User: A tryptophan ringed by nanobody side chains marks this site on the Hypervirulence associated protein TUDOR domain-containing protein from Aureimonas altamirensis.

Target: MYRKGSKVTWTWGNGTAEGRVEEKFTEKVTRKIAGKSITRNADKDNPAYMVVQDDGAKALKSESELSKA

Starting nanobody: QVQLVESGGGLVQAGGSLRLSCAASGRTSDIDGMGWFRQAPGKEREFVAAISLIDGIRYYADSVKGRFTISRDNAKNTVYLQMNSLKPEDTAVYYCAAAANYSEYGGPTKGLDYWGQGTQVTVSS

Backbone model:
Amino acid sequence: MYRKGSKVTWTWGNGTAEGRVEEKFTEKVTRKIAGKSITRNADKDNPAYMVVQDDGAKALKSESELSKA
Amino acid sequence: QVQLVESGGGLVQAGGSLRLSCAASGRTSDIDGMGWFRQAPGKEREFVAAISLIDGIRYYADSVKGRFTISRDNAKNTVYLQMNSLKPEDTAVYYCAAAANYSEYGGPTKGLDYWGQGTQVTVSS
Repeated sequence: MYRKGSKVTWTWGNGTAEGRVEEKFTEKVTRKIAGKSITRNADKDNPAYMVVQDDGAKALKSESELSKA
Repeated sequence: QVQLVESGGGLVQAGGSLRLSCAASGRTSDIDGMGWFRQAPGKEREFVAAISLIDGIRYYADSVKGRFTISRDNAKNTVYLQMNSLKPEDTAVYYCAAAANYSEYGGPTKGLDYWGQGTQVTVSS
């Protein structure tokens, strides 16, 4: 479980992104990011989070896709 | 298709800085991600940094985190790699790469579709 402000990481191939939790969702959530709809099937056991980097870039990620920084 | 042209490589002393540029031309509307890889002699090509052109999320290899910064200029279809605090271990040919169909579920499913010719970065002690 992560709280707002938690420092987290996630991966793409061999790369790692770092950001902070901005918002938590415990139900299915869809957000439009750069014109694309991104959906996560969140629930109490696998919440979803909006995560943000210092320059304001945002991604929607399930808890299972995140690691503690 | 898409052409990638790197620039900015060269010789620099340890502790110094360099800024690499990668200009994309052609059908650039099909590119959803761009990044940098490097290959030192006798080693496998390794990931350095990438930026999603969809959401702007930046990714780094652990070996460069805190020292290198990737950025973009959408008006010029160009990405940059600012390399600070350079070490001799950063010596390599740096390749720009681009992906079509950048999936938010884990990046490109087939790897990177386009590659530049590479630019040499040499860091002397």

How do they meet?

Reply: That tryptophan is target W12, touched by the binder's framework, CDR2 and CDR3. CDR2 also covers target W10. Numbering is sequential along each chain, not an antibody scheme. All structures and outcomes here come from computational prediction, not measurement.

User: Binder I57 rests against target W10, Q53, A57, K58 and A59. What does I57H do?

Reply: It gives a large predicted loss. No reliable pose emerges, but polar histidine probably suits this largely nonpolar patch poorly.

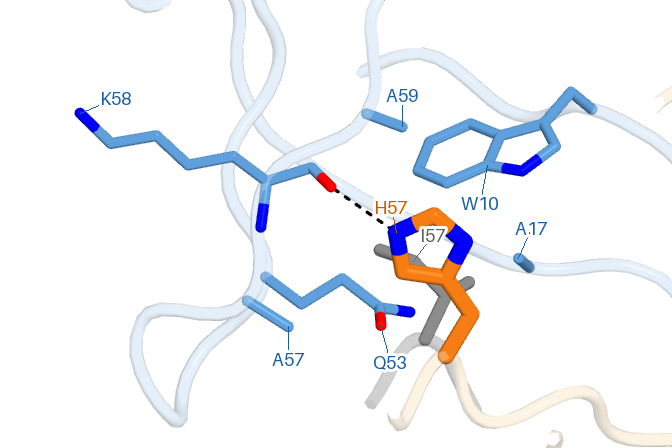
I57H beside target W10, Q53 and A59, with the old side chain gray, the new orange and target residues blue. Only one of the repeated predictions is pictured each time, with dashes for its possible hydrogen bonds; some don't hold up in repeat predictions, and the text doesn't count them.

User: Binder Y59 hydrogen-bonds to target W10 and lies across W10 to W12 and G15 to A17. What about Y59L?

Reply: This variant is predicted to bind far worse, and its placement is uncertain. Leucine presumably cannot replace tyrosine's flat ring and hydroxyl.

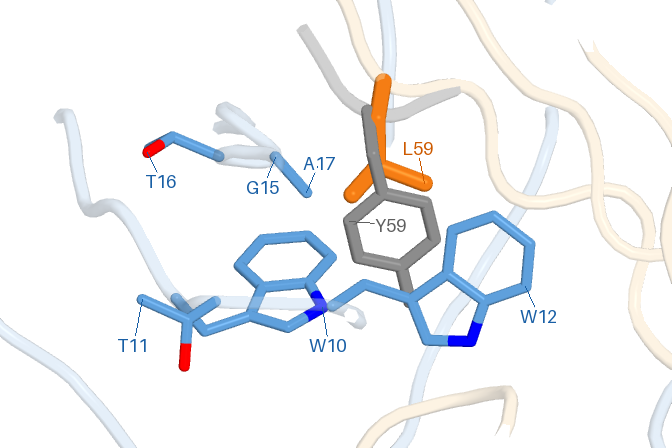
Y59L with target W10, W12 and T16.

User: And D32T, where the binder's CDR1 forms a salt bridge with target K36?

Reply: Predicted binding is essentially unchanged, so the parent stays. Threonine makes no lasting contact, suggesting the bridge contributes little.

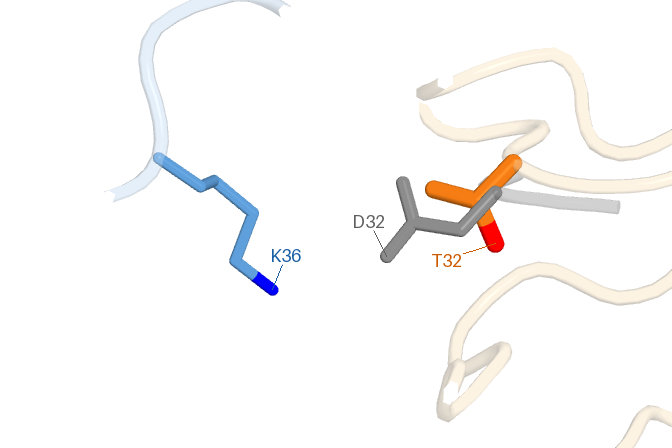
D32T with target K36.

User: R58T/Y59V/G106L/G107L? Besides Y59, this replaces binder R58, which bonds to target Q53 and D55, and two glycines grazing target W12.

Reply: Predicted binding is sharply reduced, with no dependable pose. Losing Y59 could suffice, though the mutations cannot be separated.

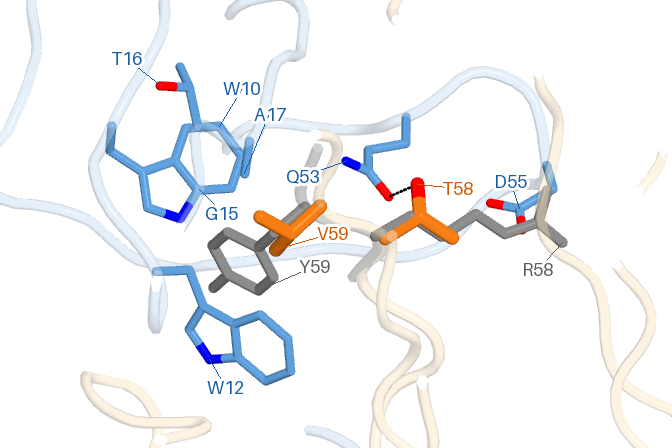
Y59V and R58T with target W10, W12, Q53 and D55.

User: Binder Y59 and P108 both touch target W12. How does Y59I/P108G fare?

Reply: It is expected to be a much weaker binder and cannot be placed confidently. Another aliphatic residue at 59 is the likely problem; the effect of P108G is unresolved.

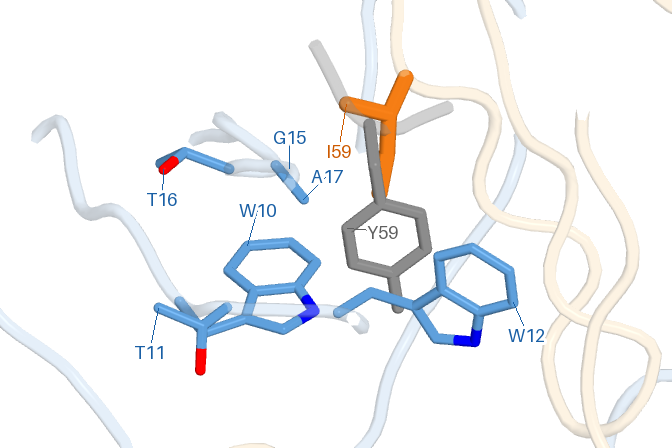
Y59I with target W10, W12 and A17.

User: Binder G33, in CDR1, has no consistent contact. What does G33V bring?

Reply: A predicted gain, making this the parent. Valine reaches target W12, plausibly filling space beside the indole ring that glycine leaves empty.

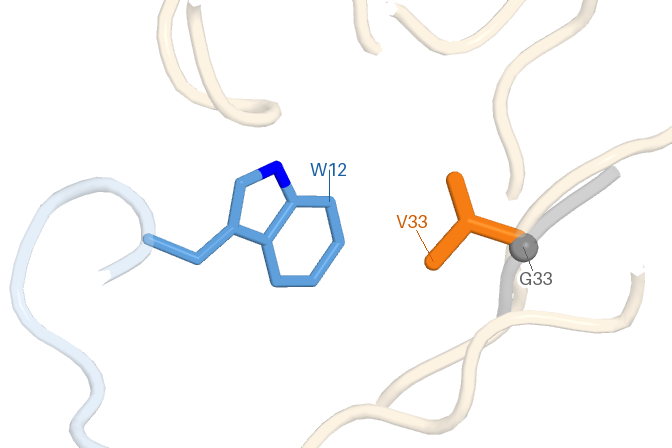
G33V with target W12.

User: What about I57S/E104V? Binder I57 covers the target's W10 patch, while E104 touches target I38 and pairs with R40 and K61.

Reply: The predicted loss is large. Serine keeps only target W10, adding a hydrogen bond, and valine makes no stable contact. Binder Y105 loses its bond to target R40, while binder D55 picks up target R40, L60 and K61. The new contacts apparently cannot repay the lost packing and charge pairs.

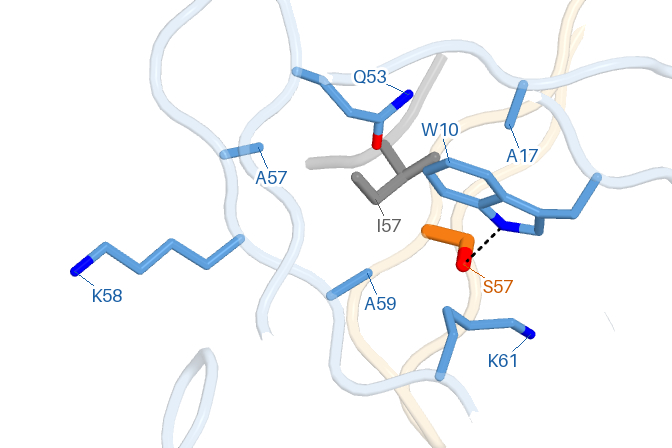
I57S with target W10, Q53, A59 and K61.

User: I57W/Y59H changes two binder residues lying against target W10. What happens?

Reply: The pair is predicted to weaken binding greatly, leaving no trustworthy pose. Tryptophan may be too bulky, and histidine may lack tyrosine's reach.

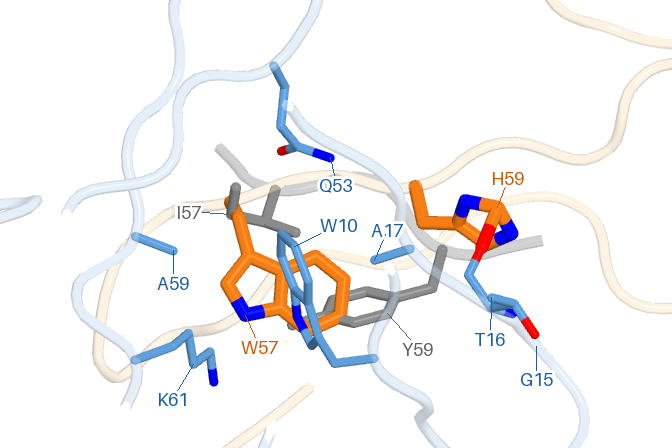
I57W/Y59H with target W10, T16 and Q53.

User: And I57L/Y59F, on that same surface?

Reply: It is predicted to bind worse. Neither residue now touches target W10, though leucine keeps target Q53, A57 and A59, and phenylalanine keeps W12, T16 and A17. Isoleucine's branching, tyrosine's hydroxyl or both seem to matter.

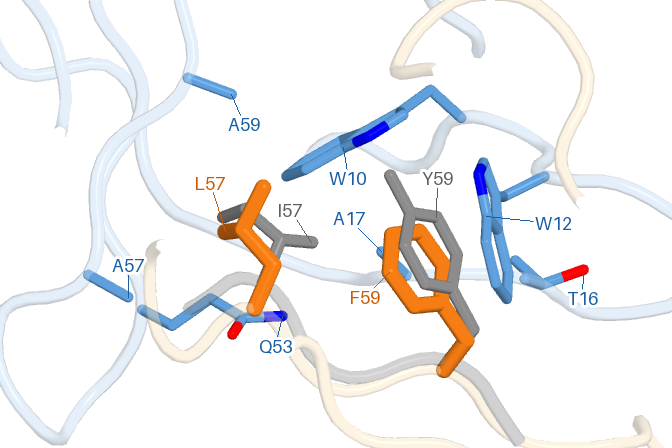
I57L/Y59F with target W10, W12 and Q53.

User: Binder R58 has a backbone hydrogen bond with target Q53 and a salt bridge with target D55. What does R58K do?

Reply: Predicted binding is improved, and the mutation joins the parent. Lysine keeps both interactions and adds a hydrogen bond to target Q53, perhaps because its compact charged tip fits better.

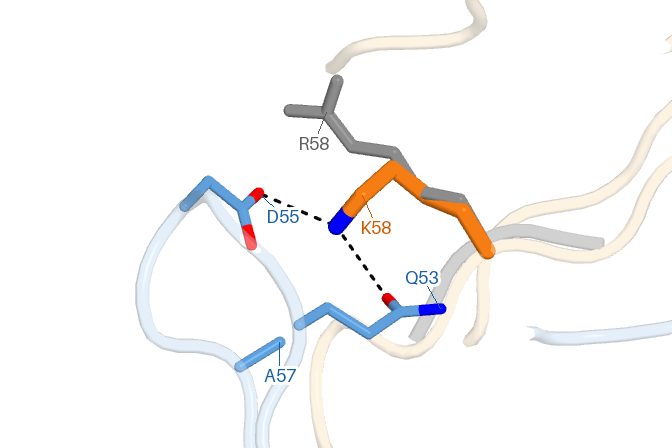
R58K with target Q53, D55 and A57.

User: What about N101D/Y102F/G106A/P108G in CDR3? Binder N101 has no regular partner, Y102 and P108 lean on target W12, and G106 skims target T11 to G13.

Reply: This variant is predicted to bind better and becomes the parent. Binder F102 stays on target W12 and adds a backbone hydrogen bond there, while G108 makes one with target N14. Binder D101 remains free, and A106 grazes target G13.

Binder E104 lets go of target I38 and a backbone bond with K61. Binder Y105 leaves target R40 to lie on W12 and G13 and hydrogen-bond to N14. The loop seems to settle more closely around this target turn, though no single mutation can be credited.

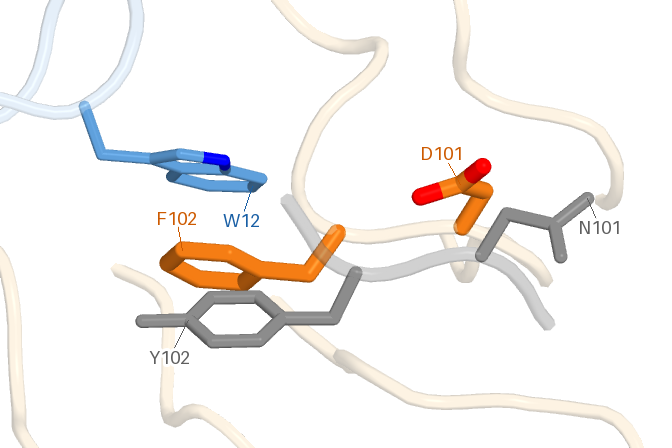
Y102F and N101D with target W12.

User: The binder's own D55 only brushes target I33, A34 and A57 to A59. How does D55T fare?

Reply: Predicted binding is reduced. Threonine makes similar glancing contacts, minus target A59, which hardly explains the loss.

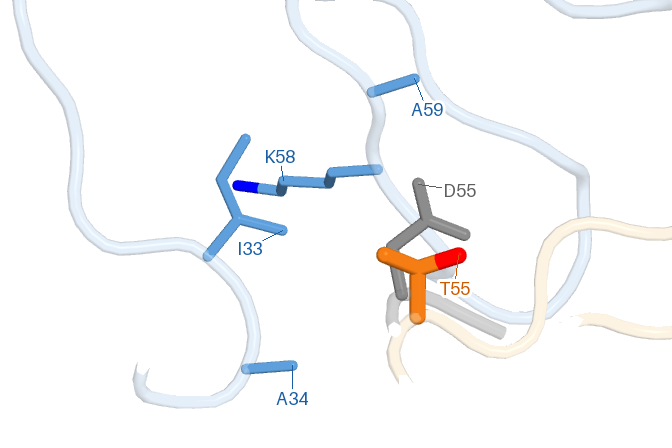
Binder D55T with target I33, A34, K58 and A59.

User: And Y105F, where the binder now meets target W12, G13 and N14?

Reply: It brings a large predicted loss. Phenylalanine keeps only W12, and both its bond and binder G108's bond to target N14 are absent. The hydroxyl probably anchors the surrounding loop.

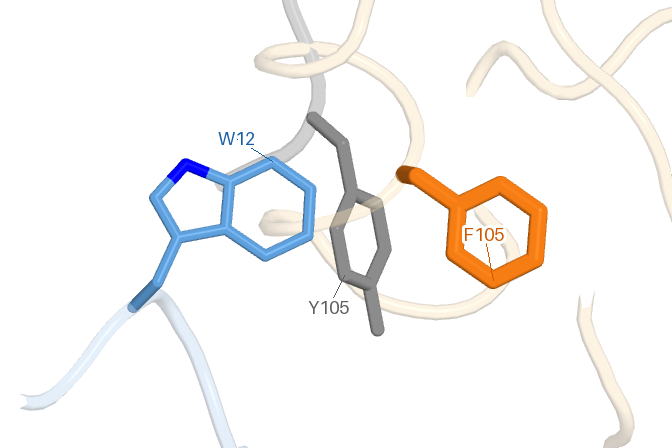
Y105F with target W12, the old binder overlaid on the new pose.

User: What of D55W/Y59W/Y105L/G108R? Binder D55 makes light contacts, Y59 bonds to target W10, and Y105 and G108 bond to target N14.

Reply: It is expected to be a far weaker binder. Binder W55 reaches target I33, K36 and I38, but W59 loses target W10 while staying on W12, and L105 and R108 disengage. The lost hydrogen bonds likely outweigh the added packing.

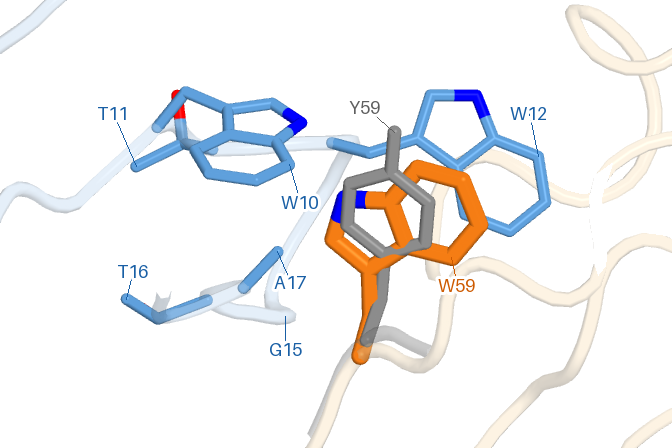
Y59W with target W10, W12 and T16.

User: And I54F/I57M/Y105S/G108A? Binder I54 touches target K36, I57 covers the W10 patch, and the other two hold target N14.

Reply: Together they are predicted to weaken binding. Binder F54 adds target I38, M57 keeps isoleucine's partners and Y59 gains target T11. However, S105 and A108 lose contact, and binder K58 drops a hydrogen bond to target Q53. Releasing target N14 is again a plausible cause.

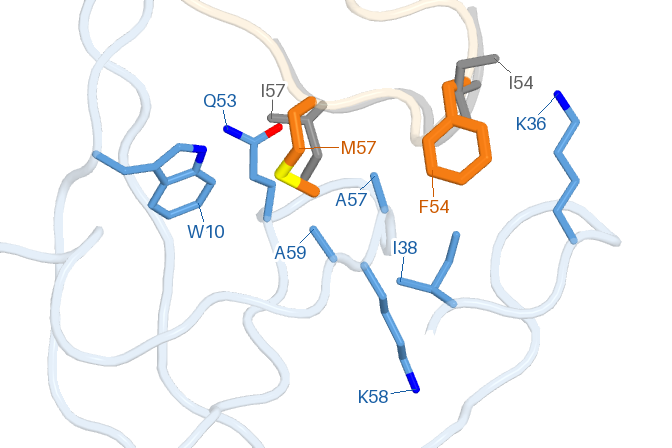
I57M and I54F with target W10, K36, I38 and Q53.

User: Binder S52 and A100 have no persistent target contacts. What does S52N/A100K do?

Reply: It is predicted to strengthen binding and is carried forward. Neither new residue steadily touches the target, so the contacts leave this gain unexplained.

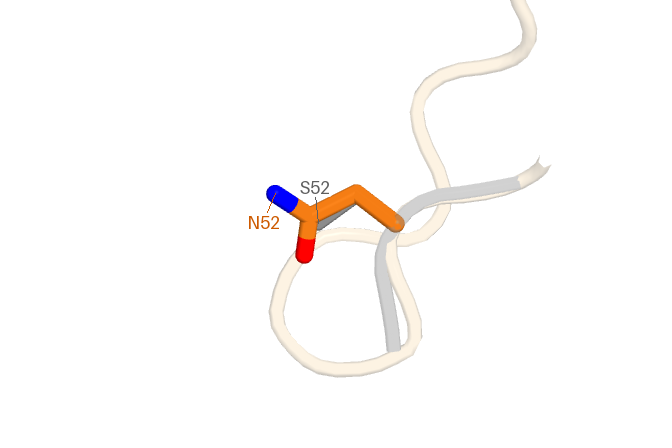
S52N, with no target residue near enough to draw.

User: Which design comes out best, and what does this target want?

Reply: The best carries G33V/S52N/R58K/A100K/N101D/Y102F/G106A/P108G. It has a confidently modelled interface and is predicted to bind far better than the start.

Final nanobody: QVQLVESGGGLVQAGGSLRLSCAASGRTSDIDVMGWFRQAPGKEREFVAAINLIDGIKYYADSVKGRFTISRDNAKNTVYLQMNSLKPEDTAVYYCAAAKDFSEYAGGTKGLDYWGQGTQVTVSS

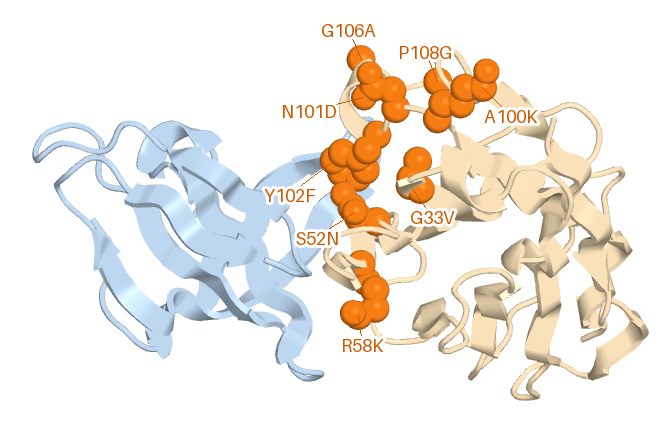
The final complex, target pale blue and binder pale orange, with side chains changed from the start as orange spheres.

The predictions favor nonpolar packing around the target's two tryptophans, secured by hydrogen bonds. At target W10, that means isoleucine at binder 57 and tyrosine at 59, with lysine at 58 reaching target Q53 and D55. Around target W12, they favor valine at binder 33 alongside F47, A50 and an aromatic residue at 102. Target N14 is best served by tyrosine at binder 105 and, less certainly, glycine at 108. Binder Y60's backbone also pairs with target T16.

They disfavor polar or very bulky residues at binder 57, threonine at 55, and replacing the tyrosine at 59 or 105. Even phenylalanine, which keeps the ring, gives up a hydrogen bond at each.